# Mutating a minibinder against a Haloarculaceae Nudix hydrolase domain protein

The target is a Nudix hydrolase domain-containing protein from Haloarculaceae.

Target sequence: MGRRTLVLVVREDGRFDCRVAHWGVDADPFAQSRPLGSAWSAATVRELLDATFEQVLVCDGSVRRYCVCWLDPRLADPGDVALARTDDPAALRAWWVEEKSRACEAVRSGAAETVRAELLAALRERTDAVHLPDDAPFLRGAR

Starting binder sequence: NIFMTAEEIFISVYRLQKDNGVKDKELRSKVITSVLQKYKKKGRNDFSTEELEKIFIDGMEEVKEKNPDKAEIIDNLIEALKKHKEYLQ

Predicted complex (target, then binder):
């Protein structure tokens, strides 16, 4: 169930045609996904984006792939996600599962914000580009 | 059988609630916490669909007992779960 991919097709005006796939998307995002909505604002996409998605594809003339990484070590805020750029989503996901498991154990003995910051730092060391929804270049509209 | 981690249980219960219009964040958290407690008591990670359904329902029934003012909302979630087994995947 939590293996959905959100496909964001970027319009010339910066709005999004959004699609969803229940399985991974590899070569053809349009054939492997179904429409969810058209002409959505960046703010609407930021509100939709949460830990129920496993990946995000951004299609703006090229295709960029991000893993959705649930940052909140207390498992309380499913909107607290990072988008981590990767060409190997299976490898990043396997690594992330282990890092997150350790973080969830560590929160018992430390401040949750410190543990979260360490998680985010580890993710940024692991991959070239990590965005929070508020900081993602393709989602900066309405700010 | 289906293999589900605690995170996957969380996400499935959260999605069930979001899809069915539950906007009360405190109630959503109570339901998730209750289901996770029932899940953890089983001591294993692989279940039949029927076993997972019972875990979800047992957790939701407990919240209903402790929060009778939310009974209708919880009954709607239980009904939705019974109709839509994709949450137990």
């Amino acid at each position: 169930m939590g293996r959905r991919t959100l496909v964001l097709v970027v319009r010339e005006d910066g709005r999004f045609d959004c699609r969803v796939a229940h399985w991974g998307v590899d070569a053809d995002p349009f054939a492997q996904s179904r429409p969810l909505g058209s002409a959505w604002s960046a703010a609407t996409v930021r509100e939709l984006l949460d830990a129920t998605f496993e990946q995000v594809l951004v299609c703006d003339g090229s295709v960029r792939r991000y893993c959705v990484c649930w940052l909140d070590p207390r498992l309380a805020d499913p909107g607290d996600v990072a988008l981590a750029r990767t060409d190997d989503p299976a490898a990043l996901r396997a690594w992330w599962v282990e890092e997150k498991s350790r973080a969830c154990e560590a929160v018992r003995s430390g401040a949750a914000e410190t543990v979260r910051a360490e998680l985010l730092a580890a993710l940024r060391e692991r991959t070239d580009a990590v965005h929070l929804p508020d900081d993602a270049p393709f989602l900066r509209g309405a700010r | 059988n289906i293999f589900m981690t605690a995170e996957e249980i969380f996400i499935s219960v959260y999605r069930l609630q979001k899809d069915n219009g539950v906007k009360d964040k405190e109630l959503r958290s109570k339901v998730i916490t209750s289901v996770l407690q029932k899940y953890k008591k089983k001591g294993r990670n692989d279940f039949s669909t029927e076993e997972l359904e019972k875990i979800f329902i047992d957790g939701m029934e407990e919240v209903k007992e402790k929060n009778p003012d939310k009974a209708e909302i919880i009954d709607n979630l239980i009904e939705a779960l019974k109709k839509h087994k994709e949450y137990l995947q």

All structures and effects on binding here are computed, not measured, and reflect how a structure prediction model judges the interface.

## F10Y and E86D

The first variant pairs F10Y, in the binder's first helix, with E86D in a loop, and predicted affinity is about the same. F10 lies against the target's W70, L75 and P78. Tyrosine keeps W70 and L75, loses P78 and adds a hydrogen bond to the L75 backbone, while the shorter D86 lets go of target M1. These changes may cancel, or each may matter little. The starting design remains the running best.

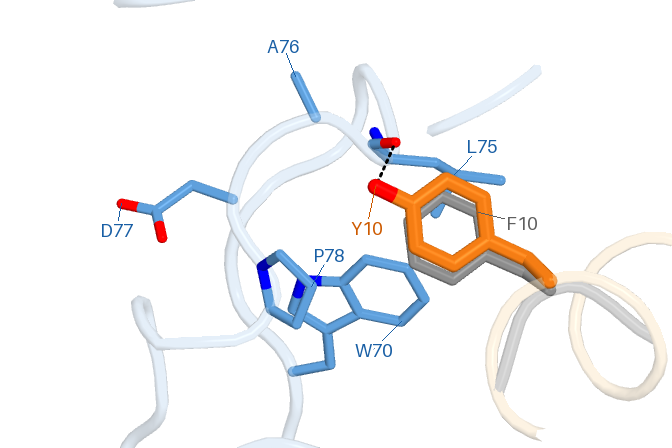
F10Y beside target W70, L75 and P78, with the old side chain in gray, the new one in orange and target residues in blue. Each close-up shows one of several predicted models, with close polar atoms joined by dashes; a bond that most other predictions lack is treated as absent in the text.

## K40L

K40L, in the second helix, is predicted to be harmful. K40 has no stable contact with the target, yet the leucine variant cannot be placed reliably, so the contacts do not explain the loss. The lysine stays.

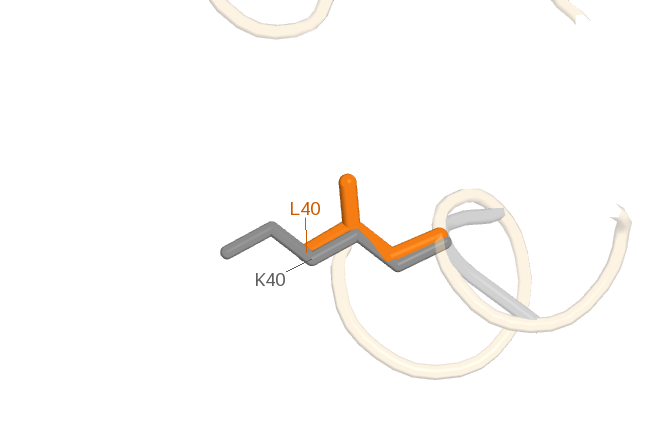
K40L, with the variant laid onto the earlier design's pose and no target residue near enough to draw.

## N45S

The loop mutation N45S is predicted to be harmless, but brings no gain and is not kept. Neither side chain engages the target, and exchanging small polar residues away from the interface plausibly changes little.

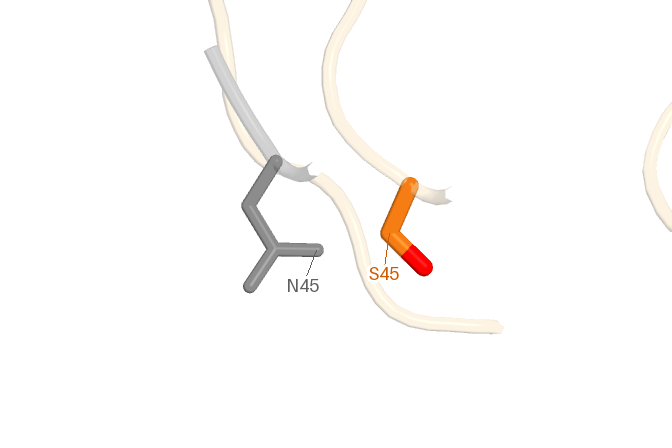
N45S, with no target residue close enough to show.

## K70S and E86Y

Two loop mutations, K70S and E86Y, leave predicted affinity essentially unchanged. Binder position 70 makes no lasting contact with either side chain. At position 86, glutamate rests against target M1, whereas tyrosine only grazes H22. Both replacements of E86 so far give up M1 without an evident cost, suggesting that this contact contributes little. Neither mutation is carried forward.

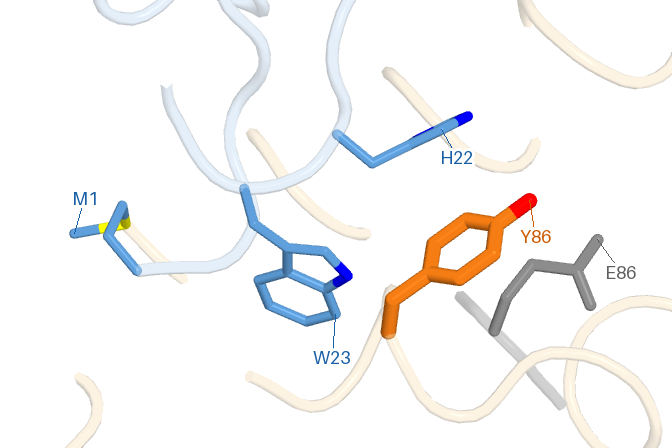
E86Y with target M1, H22 and W23.

## E7R and R15P

With E7R and R15P, both in the first helix, the binder is predicted to bind about as tightly as the running best. E7 lies against target W70 and L75 and forms a salt bridge with K100; arginine merely brushes M1 and W70. R15 touches target M1 and the similarly charged R4, while proline, which tends to strain helices, meets R4 and T52 without that repulsion.

The binder also shifts. Its F10 leaves target W70, L75 and P78, its D19 gains a salt bridge with R4 and contact with L36, and its H84 meets R34. A similar outcome can thus conceal a different arrangement, so this variant says little about E7 in the original pose. It is not kept.

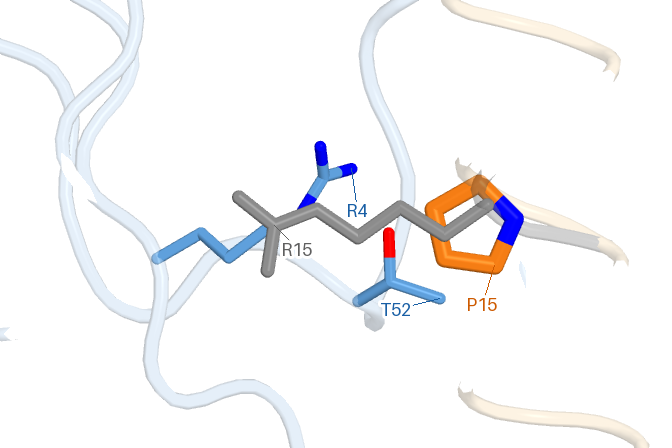
R15P near target R4 and T52, with the old binder laid onto the new pose.

## E7M

On its own, E7M lowers predicted affinity and is dropped. Methionine could in principle cover target W70 and L75, but it has no charge to pair with K100. The missing salt bridge is a plausible cause, although the variant's pose is too uncertain to confirm this.

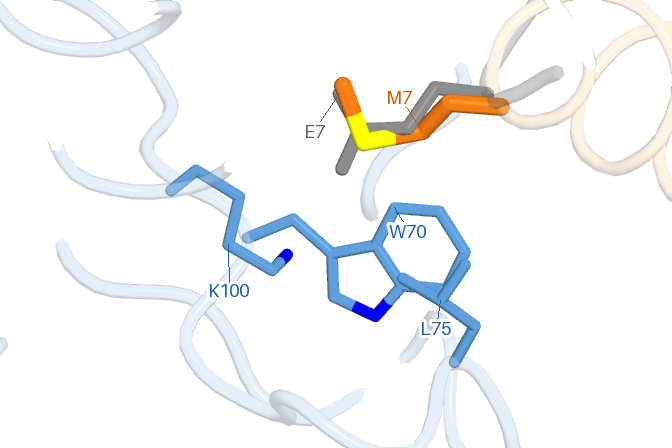
E7M with target W70, L75 and K100.

## I11H

I11H, in the first helix, is expected to hurt. Isoleucine fits against target A51, T52 and W70, whose methyl groups and aromatic ring suit a branched hydrocarbon. Histidine is flat and more polar, and probably matches that surface poorly. No dependable pose emerges, and I11 is retained.

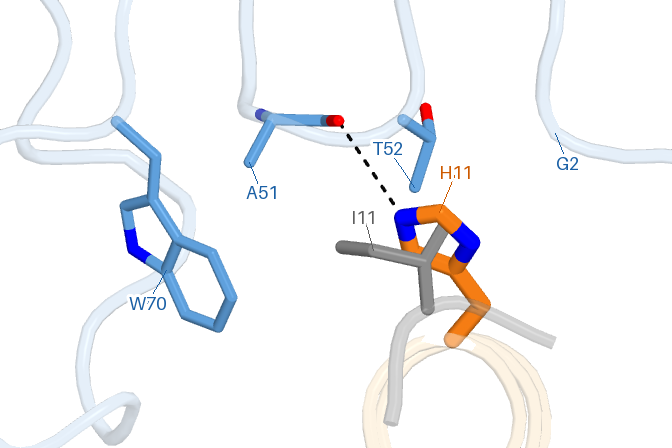
I11H among target A51, T52 and W70.

## Y14H

One helical turn along, Y14H gives a predicted loss. Tyrosine does two jobs here, hydrogen bonding to target D50 and lying against T52 and P78. The shorter histidine may be unable to do both, though this variant cannot be positioned with confidence. Y14 stays.

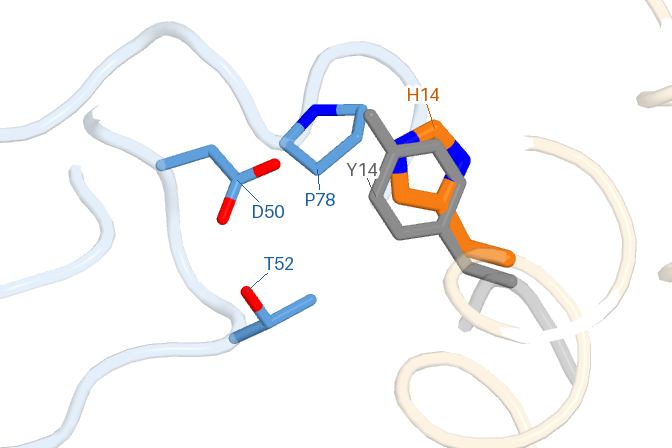
Y14H with target D50, T52 and P78.

## I11A

The I11A variant is predicted to bind more weakly, and its placement is uncertain. Alanine is nonpolar but removes most of the side chain that meets target A51, T52 and W70. Taken with I11H, this suggests that position 11 needs both hydrophobic character and enough bulk. The starting design is still the running best.

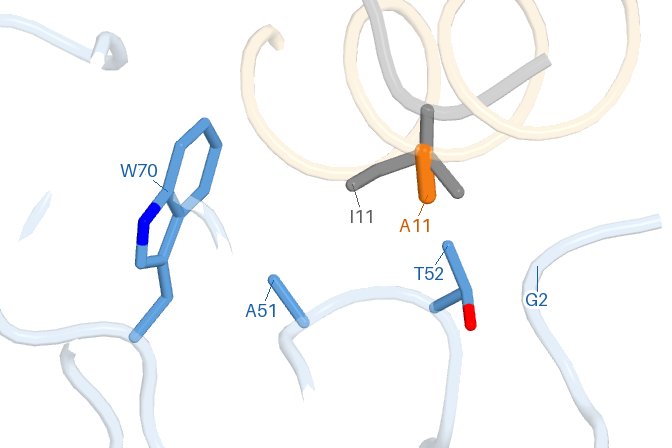
I11A among target A51, T52 and W70.

## F10M and L36H

Combining F10M in the first helix with L36H in the second raises predicted affinity. Methionine keeps target W70 and L75 but releases P78. Binder L36 had no regular partner, whereas histidine reaches target L75. Elsewhere, binder I32 now meets P78, Y14 adds packing against D50, and K18 comes near the target's like-charged R4.

Bringing the second helix onto the target loop containing L75 and P78 may explain the gain, but the credit cannot be divided between the mutations. Both enter the new running best.

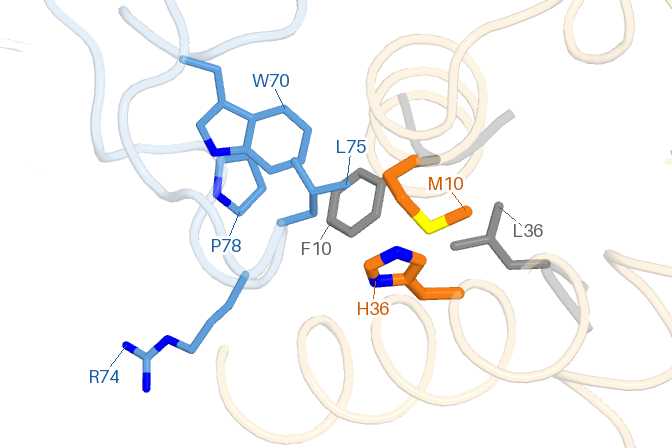
F10M and L36H with target W70, R74, L75 and P78.

## S29K

S29K, in the second helix, is predicted to be helpful. Serine hardly reaches target A76, while the longer lysine lies against D77. A positive side chain should suit that acidic neighbor, although no salt bridge is modelled. Binder H36 also gains a hydrogen bond to the backbone of target R74, so the benefit may involve how the whole helix sits. This variant becomes the running best.

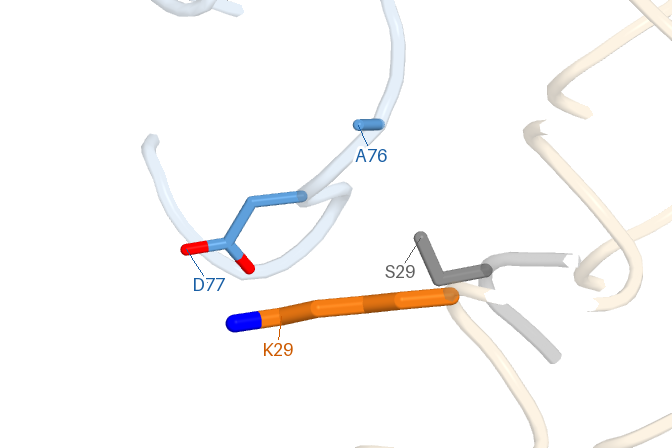
S29K beside target A76 and D77.

## K18E

Predicted affinity falls with K18E, a charge reversal in the first helix. Lysine forms a salt bridge with target D50 and a hydrogen bond to the L48 backbone, at the price of lying near R4. Glutamate inverts the arrangement, pairing with R4 but facing the negative D50. The contact of binder I32 with P78 and the hydrogen bond from H36 to R74 also disappear.

Of the target's two charges here, D50 appears to be the more useful partner. K18 is kept.

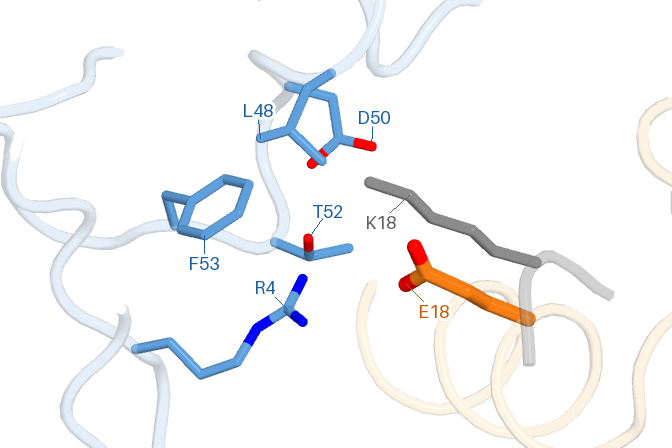
K18E with target R4, L48 and D50.

## A6W and K29Q

Together, A6W in the first helix and K29Q in the second are expected to hurt. A6 only skims target L75, whereas tryptophan lies against K100, S101 and C104. Glutamine at 29 touches target A76 in place of D77. Meanwhile, binder K25 loses a salt bridge with E47, H36 loses its hydrogen bond to R74, and K40 approaches the positive R108.

The added packing apparently fails to repay the lost polar interactions, though either mutation could be responsible. Both are discarded.

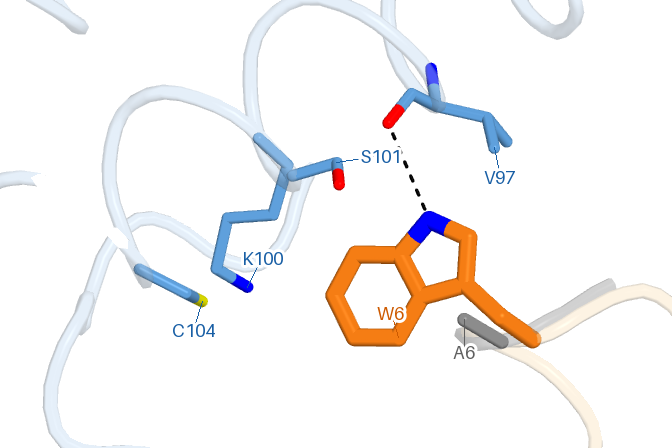
A6W near target K100, S101 and C104, with the old binder laid onto the new pose.

## E7W and H36Q

E7W with H36Q produces a large predicted loss. Tryptophan puts a bulky, neutral ring where glutamate paired with target K100, and glutamine replaces the histidine that touched L75 and the R74 backbone. There is no trustworthy pose from which to read new contacts. The result agrees with E7M in suggesting that the charge matters, but H36Q may share the blame. The running best is unchanged.

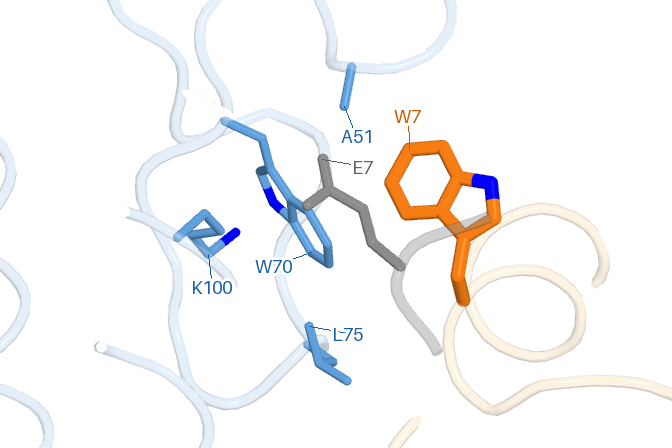
E7W with target W70, L75 and K100.

## K29A and I32V

Shortening two second-helix side chains through K29A and I32V is predicted to be harmful. Alanine meets target R74 and A76 instead of D77, and valine gives up P78 for a glancing touch on R74. The binder shifts, gaining salt bridges from its E7 to R93 and its E26 to R74, plus packing between E7 and K100. However, binder M10 leaves L75, and Y14 loses both its hydrogen bond and its packing with D50.

The longer side chains may help hold the original pose, and the new salt bridges seem not to compensate for leaving it. Neither mutation is kept.

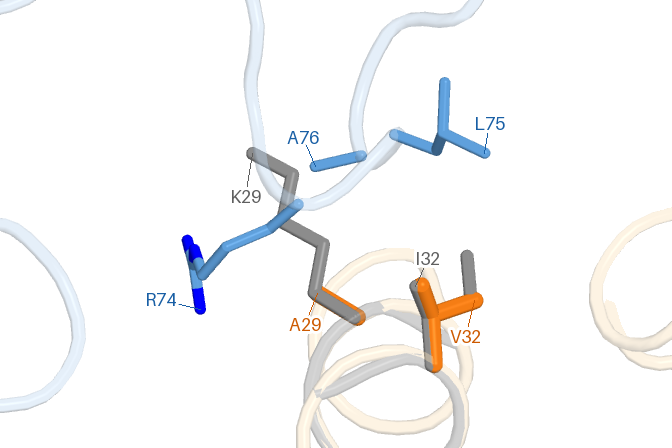
K29A and I32V near target R74, L75 and A76, with the old binder laid onto the new pose.

## K18Y and K29R

The variant carrying K18Y and K29R is predicted to bind more weakly. Tyrosine at 18 touches target T52 and hydrogen bonds to D50, but cannot form lysine's salt bridge. Binder Y14 loses its own hold on D50, perhaps because the tyrosines compete for it. Arginine at 29 keeps the positive charge yet only brushes target A76, and binder I32 loses P78.

Even a conservative exchange need not preserve a contact, though its separate cost is unknown here. Both lysines stay.

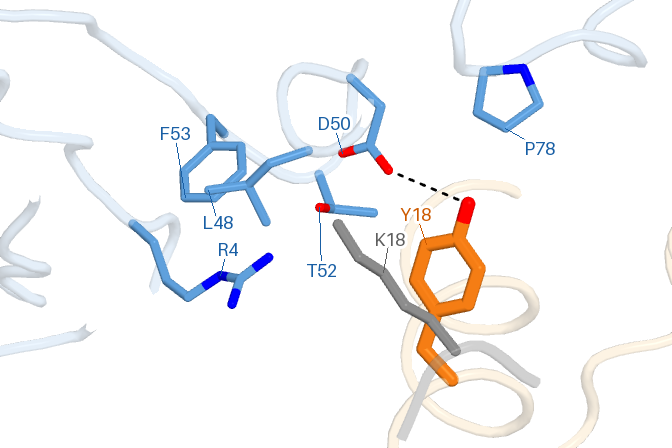
K18Y with target R4, L48, D50 and T52.

## A6F and Y14H

Predicted affinity is lower with A6F and Y14H, both in the first helix. Phenylalanine makes fuller contact with target L75 than alanine does, while binder H36 loses its packing there. Histidine at 14 keeps target T52 and P78 but no longer engages D50. Since Y14H alone was also a predicted loss, the missing D50 interaction is a likely contributor. The pair is set aside.

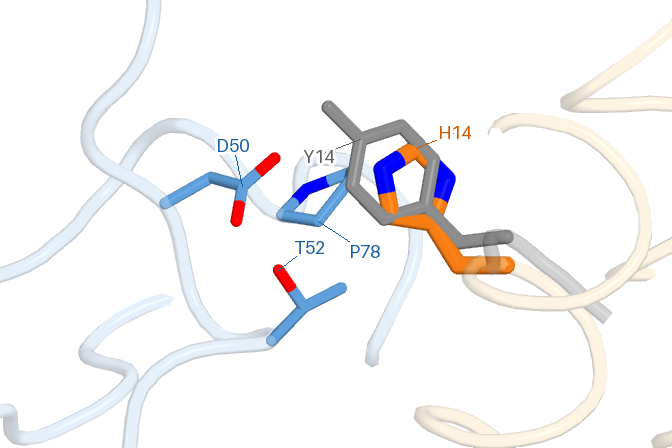
Y14H beside target D50, T52 and P78.

## M10A

M10A, in the first helix, brings a predicted gain. Methionine touches target W70 and L75, and alanine keeps only L75. Binder I11 now reaches P78 and K29 adds A76. Against this, binder R15 stops packing with M1 and R4, K25 loses its salt bridge with E47, and K40 nears the like-charged R108.

A small residue at 10 may let neighboring side chains settle against the target loop, although these mixed changes do not fully explain the gain. M10A joins the running best.

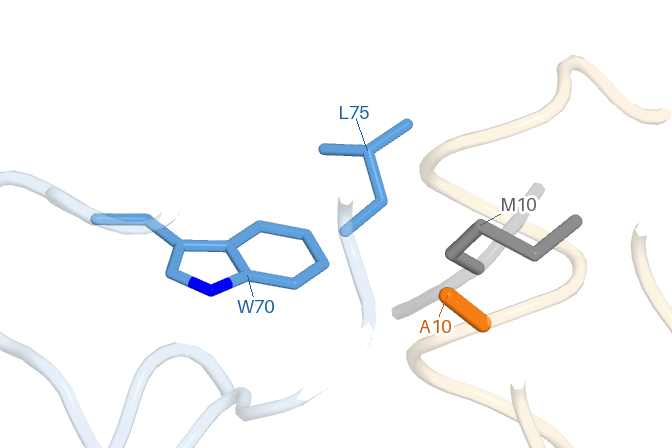
M10A with target W70 and L75.

## The design with F10A, S29K and L36H

The best design overall carries F10A, S29K and L36H, with position 10 having passed through methionine. It is predicted to bind far more tightly than the starting design, and its interface is modelled with confidence.

Final binder sequence: NIFMTAEEIAISVYRLQKDNGVKDKELRKKVITSVHQKYKKKGRNDFSTEELEKIFIDGMEEVKEKNPDKAEIIDNLIEALKKHKEYLQ

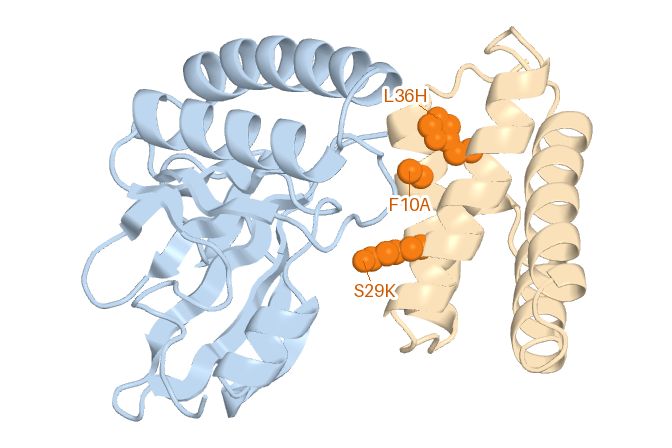
The whole final complex, with the target in pale blue, the binder in pale orange and the side chains that differ from the start as orange spheres.

## What this target wants from a binder

The predictions favor a first helix that combines nonpolar packing with well-placed charges. Binder position 11 suits a substantial hydrophobic residue, with isoleucine covering target A51, W70 and P78. Position 14 suits tyrosine, which lies against T52 and P78 while hydrogen bonding to D50. On either side, glutamate at 7 pairs with target K100 and lysine at 18 with D50. Position 10, beside target L75, does better with alanine than with methionine.

On the second helix, the predictions favor lysine at 29 and isoleucine at 32, lying along the target loop from A76 to P78. Histidine at 36 arrives as part of a predicted gain, but it is never tested alone and is not among the final design's steady contacts.

The changes to avoid are shrinking position 11 or making it polar, putting histidine at 14, reversing the charge at 18 and replacing E7 with a hydrophobic residue. Variants with aromatic residues at 6 also lose predicted affinity, though always alongside another mutation, and the loop changes at 45, 70 and 86 make little difference. Overall, the predictions favor adding contact with the target loop around P78 while preserving the interactions with D50 and K100.